# Design review of an antibody Fv against a Leptospira CENP-V/GFA domain protein

The starting design is an antibody Fv that sits on a CENP-V/GFA domain-containing protein from Leptospira, mostly through its heavy chain. Every structure here is modeled, and every binding outcome is a prediction from those models rather than a measurement.

Target sequence: MSLKKYLGSCRCKKVRFEVWIDLTQGTFKCNCTSCIKARFWGASALPENFKYLEGEKEITVYSTRIDGMFCKHCGVGIGGGGDIPEAGGKFIAINLGALDNLDPKEWASAPVSYLDGLHDRWDREPEFISHL

Starting design: VH: EVQLQQSGPELVQPGASVKISCKTSGYTFVFLVVHWVKQSHGKSLEWIGGILLNLGQTSYKQSFKDKATLTVDKSSSTAYMELNSLTSEDSAVYYCATNGIGYWGQGTLVTVSA VL: DILLTQSPAILSVSPGERVSFSCRASQSVSNRFHWFQQRINGSPRLLIEYATDSISGIPSRFSGSGSGTDFTLTINSVESEDIADYYCQQFYSSPWTFGSGTKLEIK

In silico complex, binder last:
Amino acid sequence: MSLKKYLGSCRCKKVRFEVWIDLTQGTFKCNCTSCIKARFWGASALPENFKYLEGEKEITVYSTRIDGMFCKHCGVGIGGGGDIPEAGGKFIAINLGALDNLDPKEWASAPVSYLDGLHDRWDREPEFISHL
Amino acid sequence: EVQLQQSGPELVQPGASVKISCKTSGYTFVFLVVHWVKQSHGKSLEWIGGILLNLGQTSYKQSFKDKATLTVDKSSSTAYMELNSLTSEDSAVYYCATNGIGYWGQGTLVTVSA
Amino acid sequence: DILLTQSPAILSVSPGERVSFSCRASQSVSNRFHWFQQRINGSPRLLIEYATDSISGIPSRFSGSGSGTDFTLTINSVESEDIADYYCQQFYSSPWTFGSGTKLEIK
Repeated sequence: MSLKKYLGSCRCKKVRFEVWIDLTQGTFKCNCTSCIKARFWGASALPENFKYLEGEKEITVYSTRIDGMFCKHCGVGIGGGGDIPEAGGKFIAINLGALDNLDPKEWASAPVSYLDGLHDRWDREPEFISHL
Repeated sequence: EVQLQQSGPELVQPGASVKISCKTSGYTFVFLVVHWVKQSHGKSLEWIGGILLNLGQTSYKQSFKDKATLTVDKSSSTAYMELNSLTSEDSAVYYCATNGIGYWGQGTLVTVSA
Repeated sequence: DILLTQSPAILSVSPGERVSFSCRASQSVSNRFHWFQQRINGSPRLLIEYATDSISGIPSRFSGSGSGTDFTLTINSVESEDIADYYCQQFYSSPWTFGSGTKLEIK
């Protein structure tokens, strides 16, 4: 439908951000090592639709396949920067759990994509999804 | 599994434009990319570009930046490629395909007649 | 751009024979490499992904080997339905590129 503004933060509130996303266009869970260990449930946004409101300097970045953004004080990951060069480049994957004003009804009704990132397969669902 | 259905063949005159559709069906993935590939008669496959359906971001092979325009209609899960200023060199079969080129559309024949 | 060189251009074999297709990249593409089959009037079909990985629904007679710059597709026992063009493709760096293909003919 259309983009909606969400406010988010880490647990200790030293990092605050704003992001515009349309949850009706889908959310995702992934079986890759990073997503499993973080229990990540995310949505994607264009970089221009994300900005820090406070505490950007309090973020520690851990780069694997994506640039994971974690509060250095409380350890909460607010999301990560990714890059798909063959499709226009950079995006931000936002940790939905870091959003402060996400209505549970809205979140529960959003579509979920299950991704086989463990095998670098982004156009097919992994064999097992119930543990994600 | 994702299925891709392309629009039918086009016979067009030089200088015209054509817009080819690629409707994705089945489960919609957040990071689904639709790639476009050209195949001229007697020639190999040539990557044109790709579009991330969820966000609408695009990338093009340099030689196609002024020839092709990729768009998406998110409500219908349909990707489009528009080819402008057509010449006989643009006569080809055009395919859409998913990430990793795992699923392919059936192809759209474009014939540019003098 | 990464050039993929396929050889030979044409393979002509009898049913039941083992056949191998060669593809060489102008620089390493790691395992970011696929093999495709295209029958006459058909769309390309993914046969082997990531150089060596099998695809559900593809006959087990198809296998892939190699990494880096030298890649091989093998059909252990060719069947008449395998008449097609075979292409290699790299997705290591943009722009993605394809080989010129090898045509398989069955005697």

Binder residues carry H: (heavy) or L: (light), and target residues have no prefix. Numbering is sequential along each chain.

CDR-H1 lies against the target strands bearing Phe28, Ser113 and Leu115. CDR-H2 covers Ser44 to Leu46 and the loop from Pro85 to Gly88, which CDR-L3 also reaches. The light chain meets the charged loop containing Asp120, Arg121 and Arg124.

## Round 1: L:E49W

This framework substitution is strongly disfavored by the calculation. L:Glu49 forms salt bridges with Arg121 and Arg124, while the tryptophan variant cannot be placed reliably on the target. Lost charge pairing and added bulk are both plausible causes.

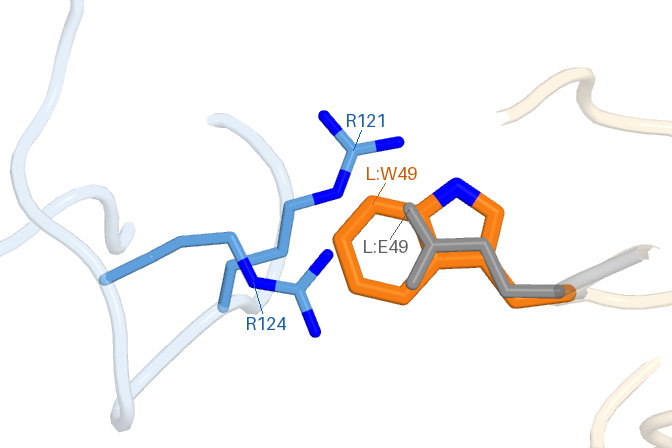
L:E49W laid onto the earlier pose near Arg121 and Arg124, with the old side chain gray, the new one orange and target residues blue. Here and below, any dashes link polar atoms that lie close in one sampled model; the discussion ignores those that don't recur across predictions.

## Round 2: H:S59A

Alanine at this CDR-H2 position is predicted to boost binding and is carried forward. It keeps the serine's contacts with Glu86 and Ala87 but gives up a hydrogen bond to the Pro85 backbone. L:Tyr50 also loses its hydrogen bond to the Asp120 backbone. The contacts do not explain the gain, though a methyl group may be easier to bury here than a hydroxyl.

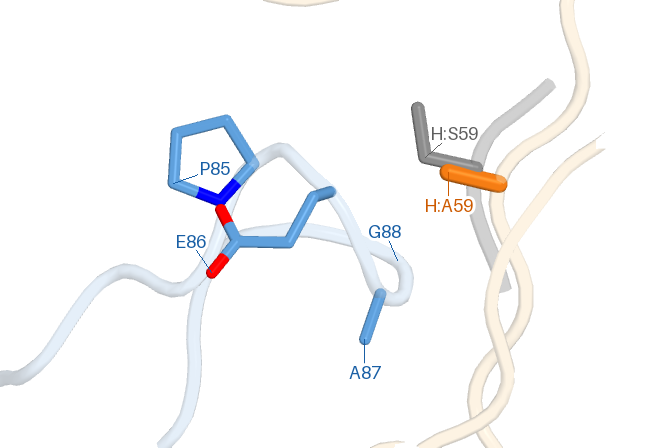
H:S59A beside Pro85, Glu86, Ala87 and Gly88.

## Round 3: H:N54G

With glycine here in CDR-H2, the design is much less likely to bind, by the model. H:Asn54 hydrogen-bonds to Ser44, and the variant has no dependable bound position. Glycine removes the bonding group and may also loosen the loop.

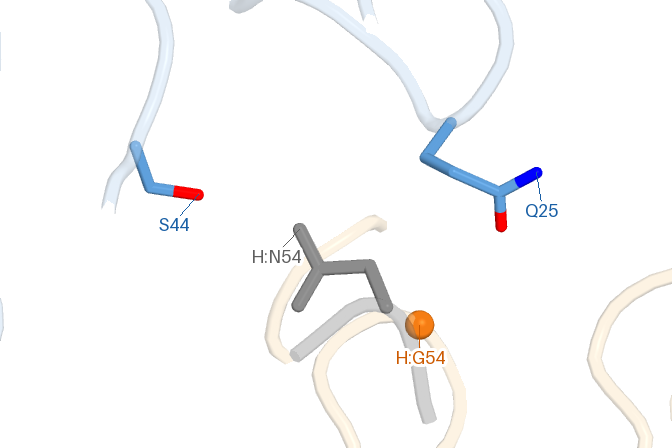
H:N54G laid onto the earlier pose, with Gln25 and Ser44.

## Round 4: H:F29M/H:N99R

Together these substitutions are predicted to diminish binding sharply. In CDR-H1, H:Phe29 rests against Ser113, Leu115, Asp123 and Arg124, whereas methionine retains only Asp123. In CDR-H3, H:Asn99 contacts Asp123, while arginine instead forms a salt bridge with Glu86. That new bridge does not rescue the pair, and this round cannot apportion the loss.

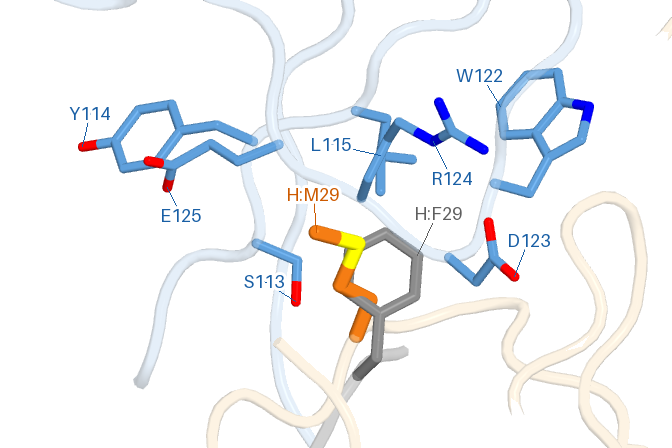
H:F29M near Ser113 to Leu115 and Trp122 to Glu125.

## Round 5: H:F29V

Valine leaves predicted binding about level with the best design so far and is not adopted. It only grazes Ser113, Leu115 and Trp122, so the phenylalanine's broader contact seems to contribute little.

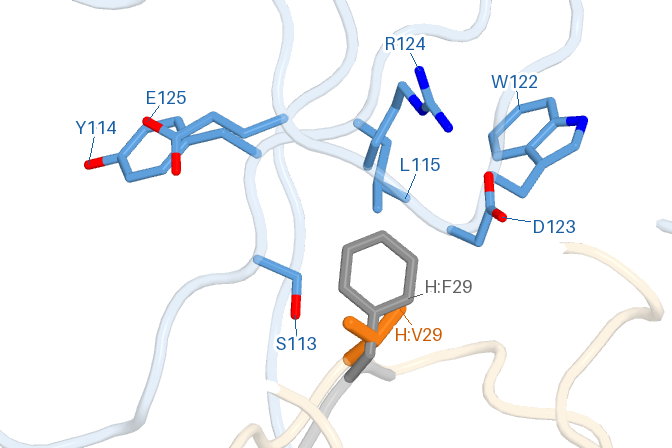
H:F29V with Ser113, Leu115, Trp122 and their neighbors.

## Round 6: H:L55V

Shortening this CDR-H2 side chain is computed to be highly unfavorable. H:Leu55 lies across Ser44, Ala45 and Leu46, and with valine the model settles on no clear complex. Valine is also hydrophobic, which suggests that leucine's reach or shape matters.

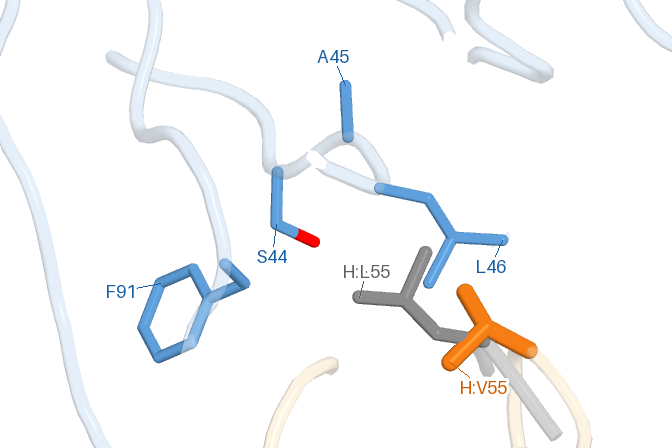
H:L55V laid onto the earlier pose, with Ser44, Ala45, Leu46 and Phe91.

## Round 7: H:Q57M/L:D53E

The calculation favors this pair, and both substitutions join H:S59A. In CDR-H2, H:Gln57 contacts Leu46 and Gly88 and hydrogen-bonds to the Lys90 backbone. Methionine loses that bond but nestles against Leu46, Gly88, Lys90 and Phe91, a partly hydrophobic surface that plausibly suits it.

In CDR-L2, the longer L:Glu53 preserves the aspartate's salt bridge with Arg121. Elsewhere, H:Asn54 gains contact with Gln25, and new hydrogen bonds link L:Arg32 to the Asp120 backbone and L:Tyr50 to Asp123. Neither substitution is tested alone, so the credit belongs to the pair.

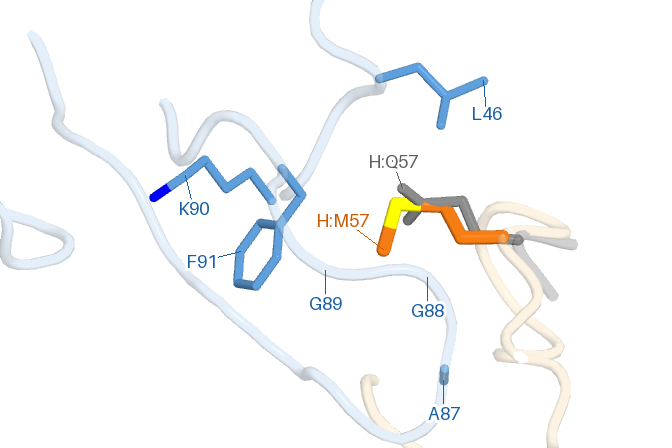
H:Q57M among Leu46 and Ala87 to Phe91.

## Round 8: H:I51A

Trimming this CDR-H2 residue is computed to be roughly neutral, and isoleucine stays. Either side chain merely brushes Ala87. Nearby gains, including a backbone hydrogen bond between H:Thr58 and Ala87, come with losses such as the bond from L:Tyr50 to Asp123.

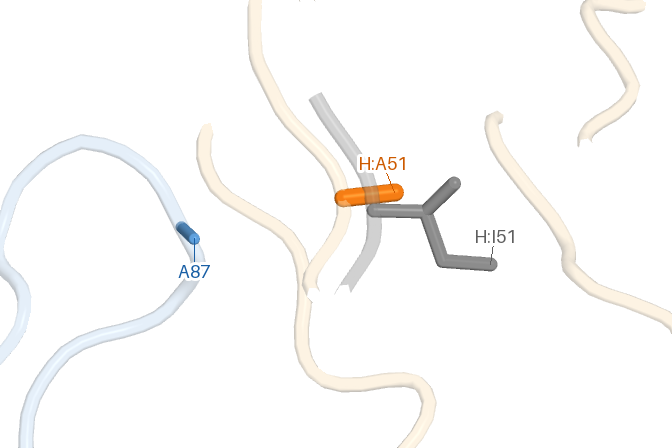
H:I51A next to Ala87.

## Round 9: H:F29N/H:V30A

This CDR-H1 pair is about as likely to bind, by the model, as the best design so far, and is not kept. Asparagine trades the ring's contacts with Ser113, Leu115, Trp122 and Asp123 for a hydrogen bond to the Trp122 backbone. Alanine sheds the packing of H:Val30 against Gly26, Phe28 and Ser113, but its backbone still bonds to Ser113.

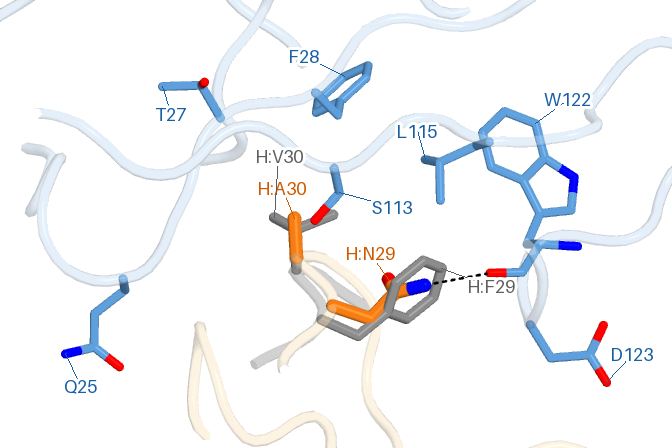
H:F29N/H:V30A with Phe28, Ser113, Leu115, Trp122 and nearby target residues.

## Round 10: H:F29H

Histidine is neither favored nor disfavored by the calculation, so phenylalanine remains. The smaller, more polar ring makes only glancing contact with Ser113, Leu115, Trp122 and Asp123, again suggesting that close packing here is dispensable.

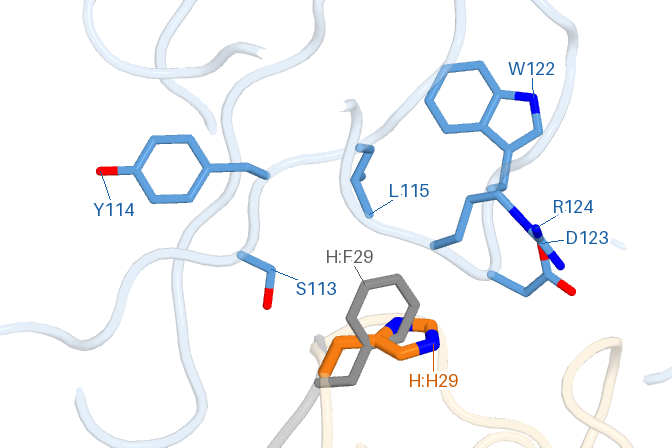
H:F29H facing Ser113 to Leu115 and Trp122 to Arg124.

## Round 11: H:N54F

Phenylalanine here is predicted to diminish binding greatly. H:Asn54 contacts Gln25 and hydrogen-bonds to Ser44, while the variant yields no trustworthy complex. Since both glycine and a large ring fare badly, the site probably needs asparagine's compact polar group.

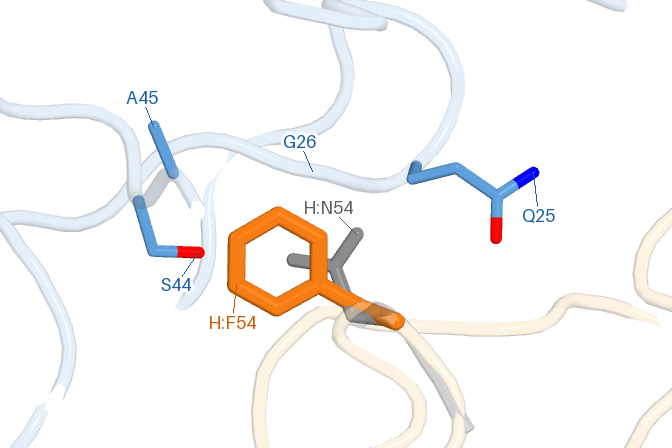
H:N54F laid onto the earlier pose, with Gln25, Gly26, Ser44 and Ala45.

## Round 12: L:S94V

This CDR-L3 substitution is computed to be favorable and enters the best design so far. L:Ser94 has no consistent contact with the target, whereas valine leans against Pro85 and Glu86. The added nonpolar contact likely accounts for the gain, even though the hydrogen bonds that L:Arg32 and L:Tyr50 acquired in round 7 disappear.

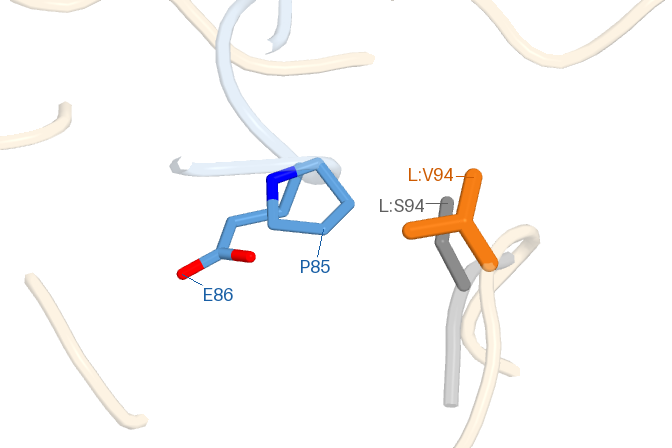
L:S94V beside Pro85 and Glu86.

## Round 13: H:L55D

Aspartate makes the design far less likely to bind, by the model. H:Leu55 now touches Phe91 as well as Ser44 to Leu46, and the variant's placement is uncertain. Like valine, aspartate is short of leucine's hydrophobic bulk, and it also brings a charge that is probably costly to bury.

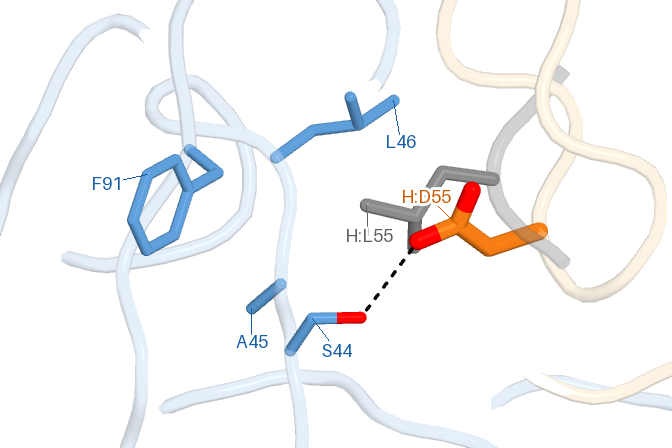
H:L55D with Ser44, Ala45, Leu46 and Phe91.

## Round 14: H:V30A

On its own, this substitution leaves predicted binding essentially unchanged and is not retained. Alanine loses the packing against Gly26 and Ser113 but keeps the Phe28 contact and the backbone hydrogen bond to Ser113. The main chain may matter more here than side-chain size.

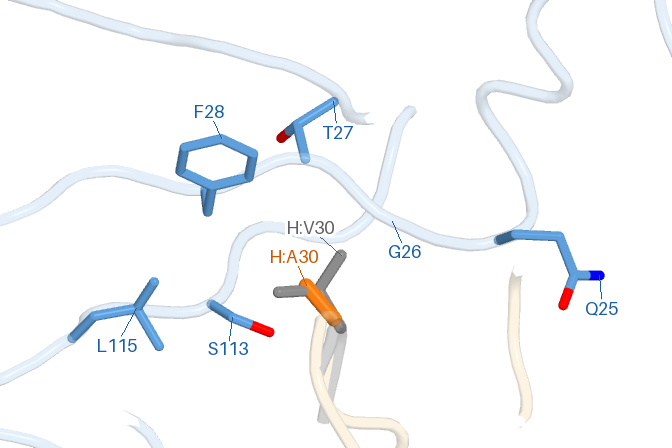
H:V30A near Gln25 to Phe28, Ser113 and Leu115.

## Round 15: H:L52I

Isoleucine at this CDR-H2 position is disfavored by the calculation. H:Leu52 rests on Ile84, while its isomer contacts Ala87 instead. With size and hydrophobicity conserved, the likely cause is that the different branching forfeits the fit against Ile84.

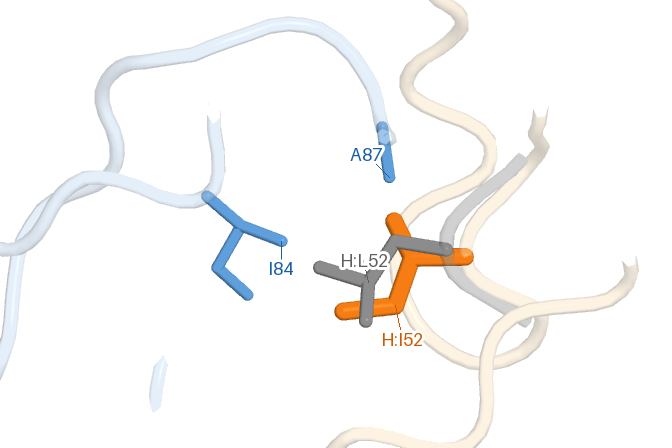
H:L52I with Ile84 and Ala87.

## Round 16: H:V33I

Enlarging this CDR-H1 residue makes little computed difference, and valine stays. Isoleucine adds Glu86 to the existing Ala87 contact, but H:Leu52 loses touch with Ile84, so the effects may cancel.

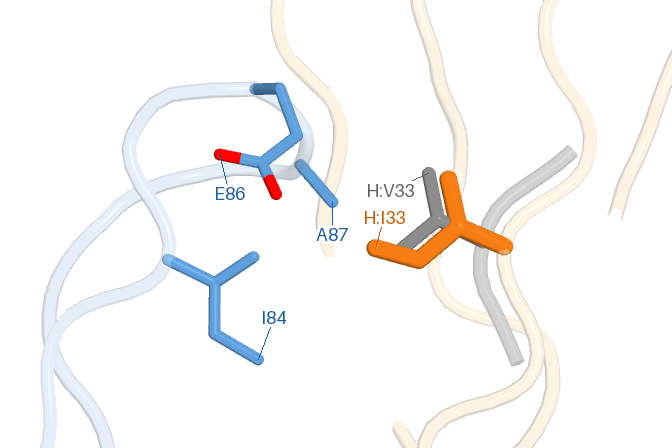
H:V33I near Ile84, Glu86 and Ala87.

## Round 17: H:F29Q

Glutamine is predicted neither to boost nor to diminish binding and is not adopted. As with asparagine, a hydrogen bond to the Trp122 backbone replaces the ring's contacts with Ser113, Leu115 and Trp122 to Arg124. Such tolerance points to H:N99R as the likelier problem in round 4, although no variant isolates it.

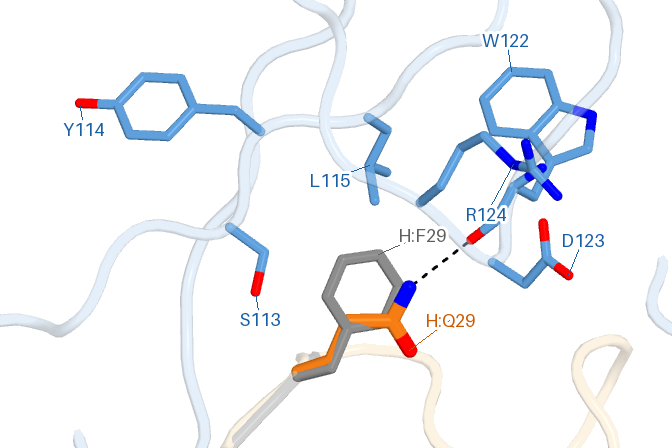
H:F29Q alongside Ser113 to Leu115 and Trp122 to Arg124.

## The final design: H:Q57M/H:S59A/L:D53E/L:S94V

The best design overall comes from round 12. By the model, it is much more likely to bind than the start, and its interface is predicted with confidence.

Final design: VH: EVQLQQSGPELVQPGASVKISCKTSGYTFVFLVVHWVKQSHGKSLEWIGGILLNLGMTAYKQSFKDKATLTVDKSSSTAYMELNSLTSEDSAVYYCATNGIGYWGQGTLVTVSA VL: DILLTQSPAILSVSPGERVSFSCRASQSVSNRFHWFQQRINGSPRLLIEYATESISGIPSRFSGSGSGTDFTLTINSVESEDIADYYCQQFYSVPWTFGSGTKLEIK

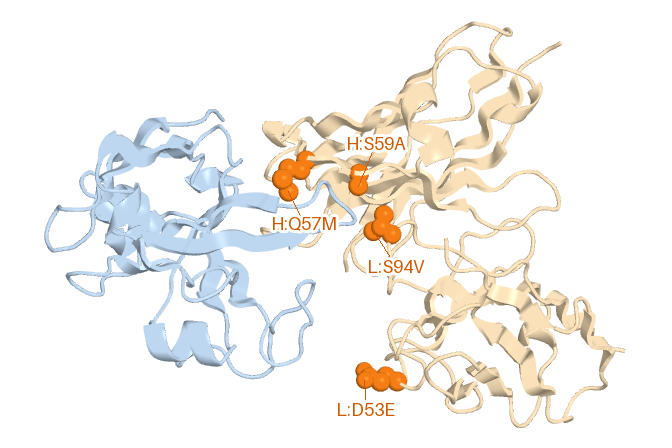
The whole final complex, with the target pale blue, the binder pale orange and side chains that differ from the start as orange spheres.

## What this target wants from a binder

The predictions favor an interface built around CDR-H2. They prefer the compact polar H:Asn54 at Ser44, the hydrophobic reach of H:Leu55 across Ser44 to Leu46 and Phe91, and the shape of H:Leu52 against Ile84. Along Pro85 to Phe91 they favor nonpolar side chains: small H:Ala59, branched L:Val94 and flexible H:Met57, the last supported only together with L:Glu53. Opposite Arg121 and Arg124, the favored design presents the acidic L:Glu53 and L:Glu49.

H:Phe29, H:Val30, H:Val33 and H:Ile51 tolerate the single substitutions tried, with no predicted gain. The calculations argue against glycine or a bulky ring in place of H:Asn54, a shorter or charged replacement for H:Leu55, isoleucine for H:Leu52, tryptophan for L:Glu49 and, less certainly, arginine for H:Asn99.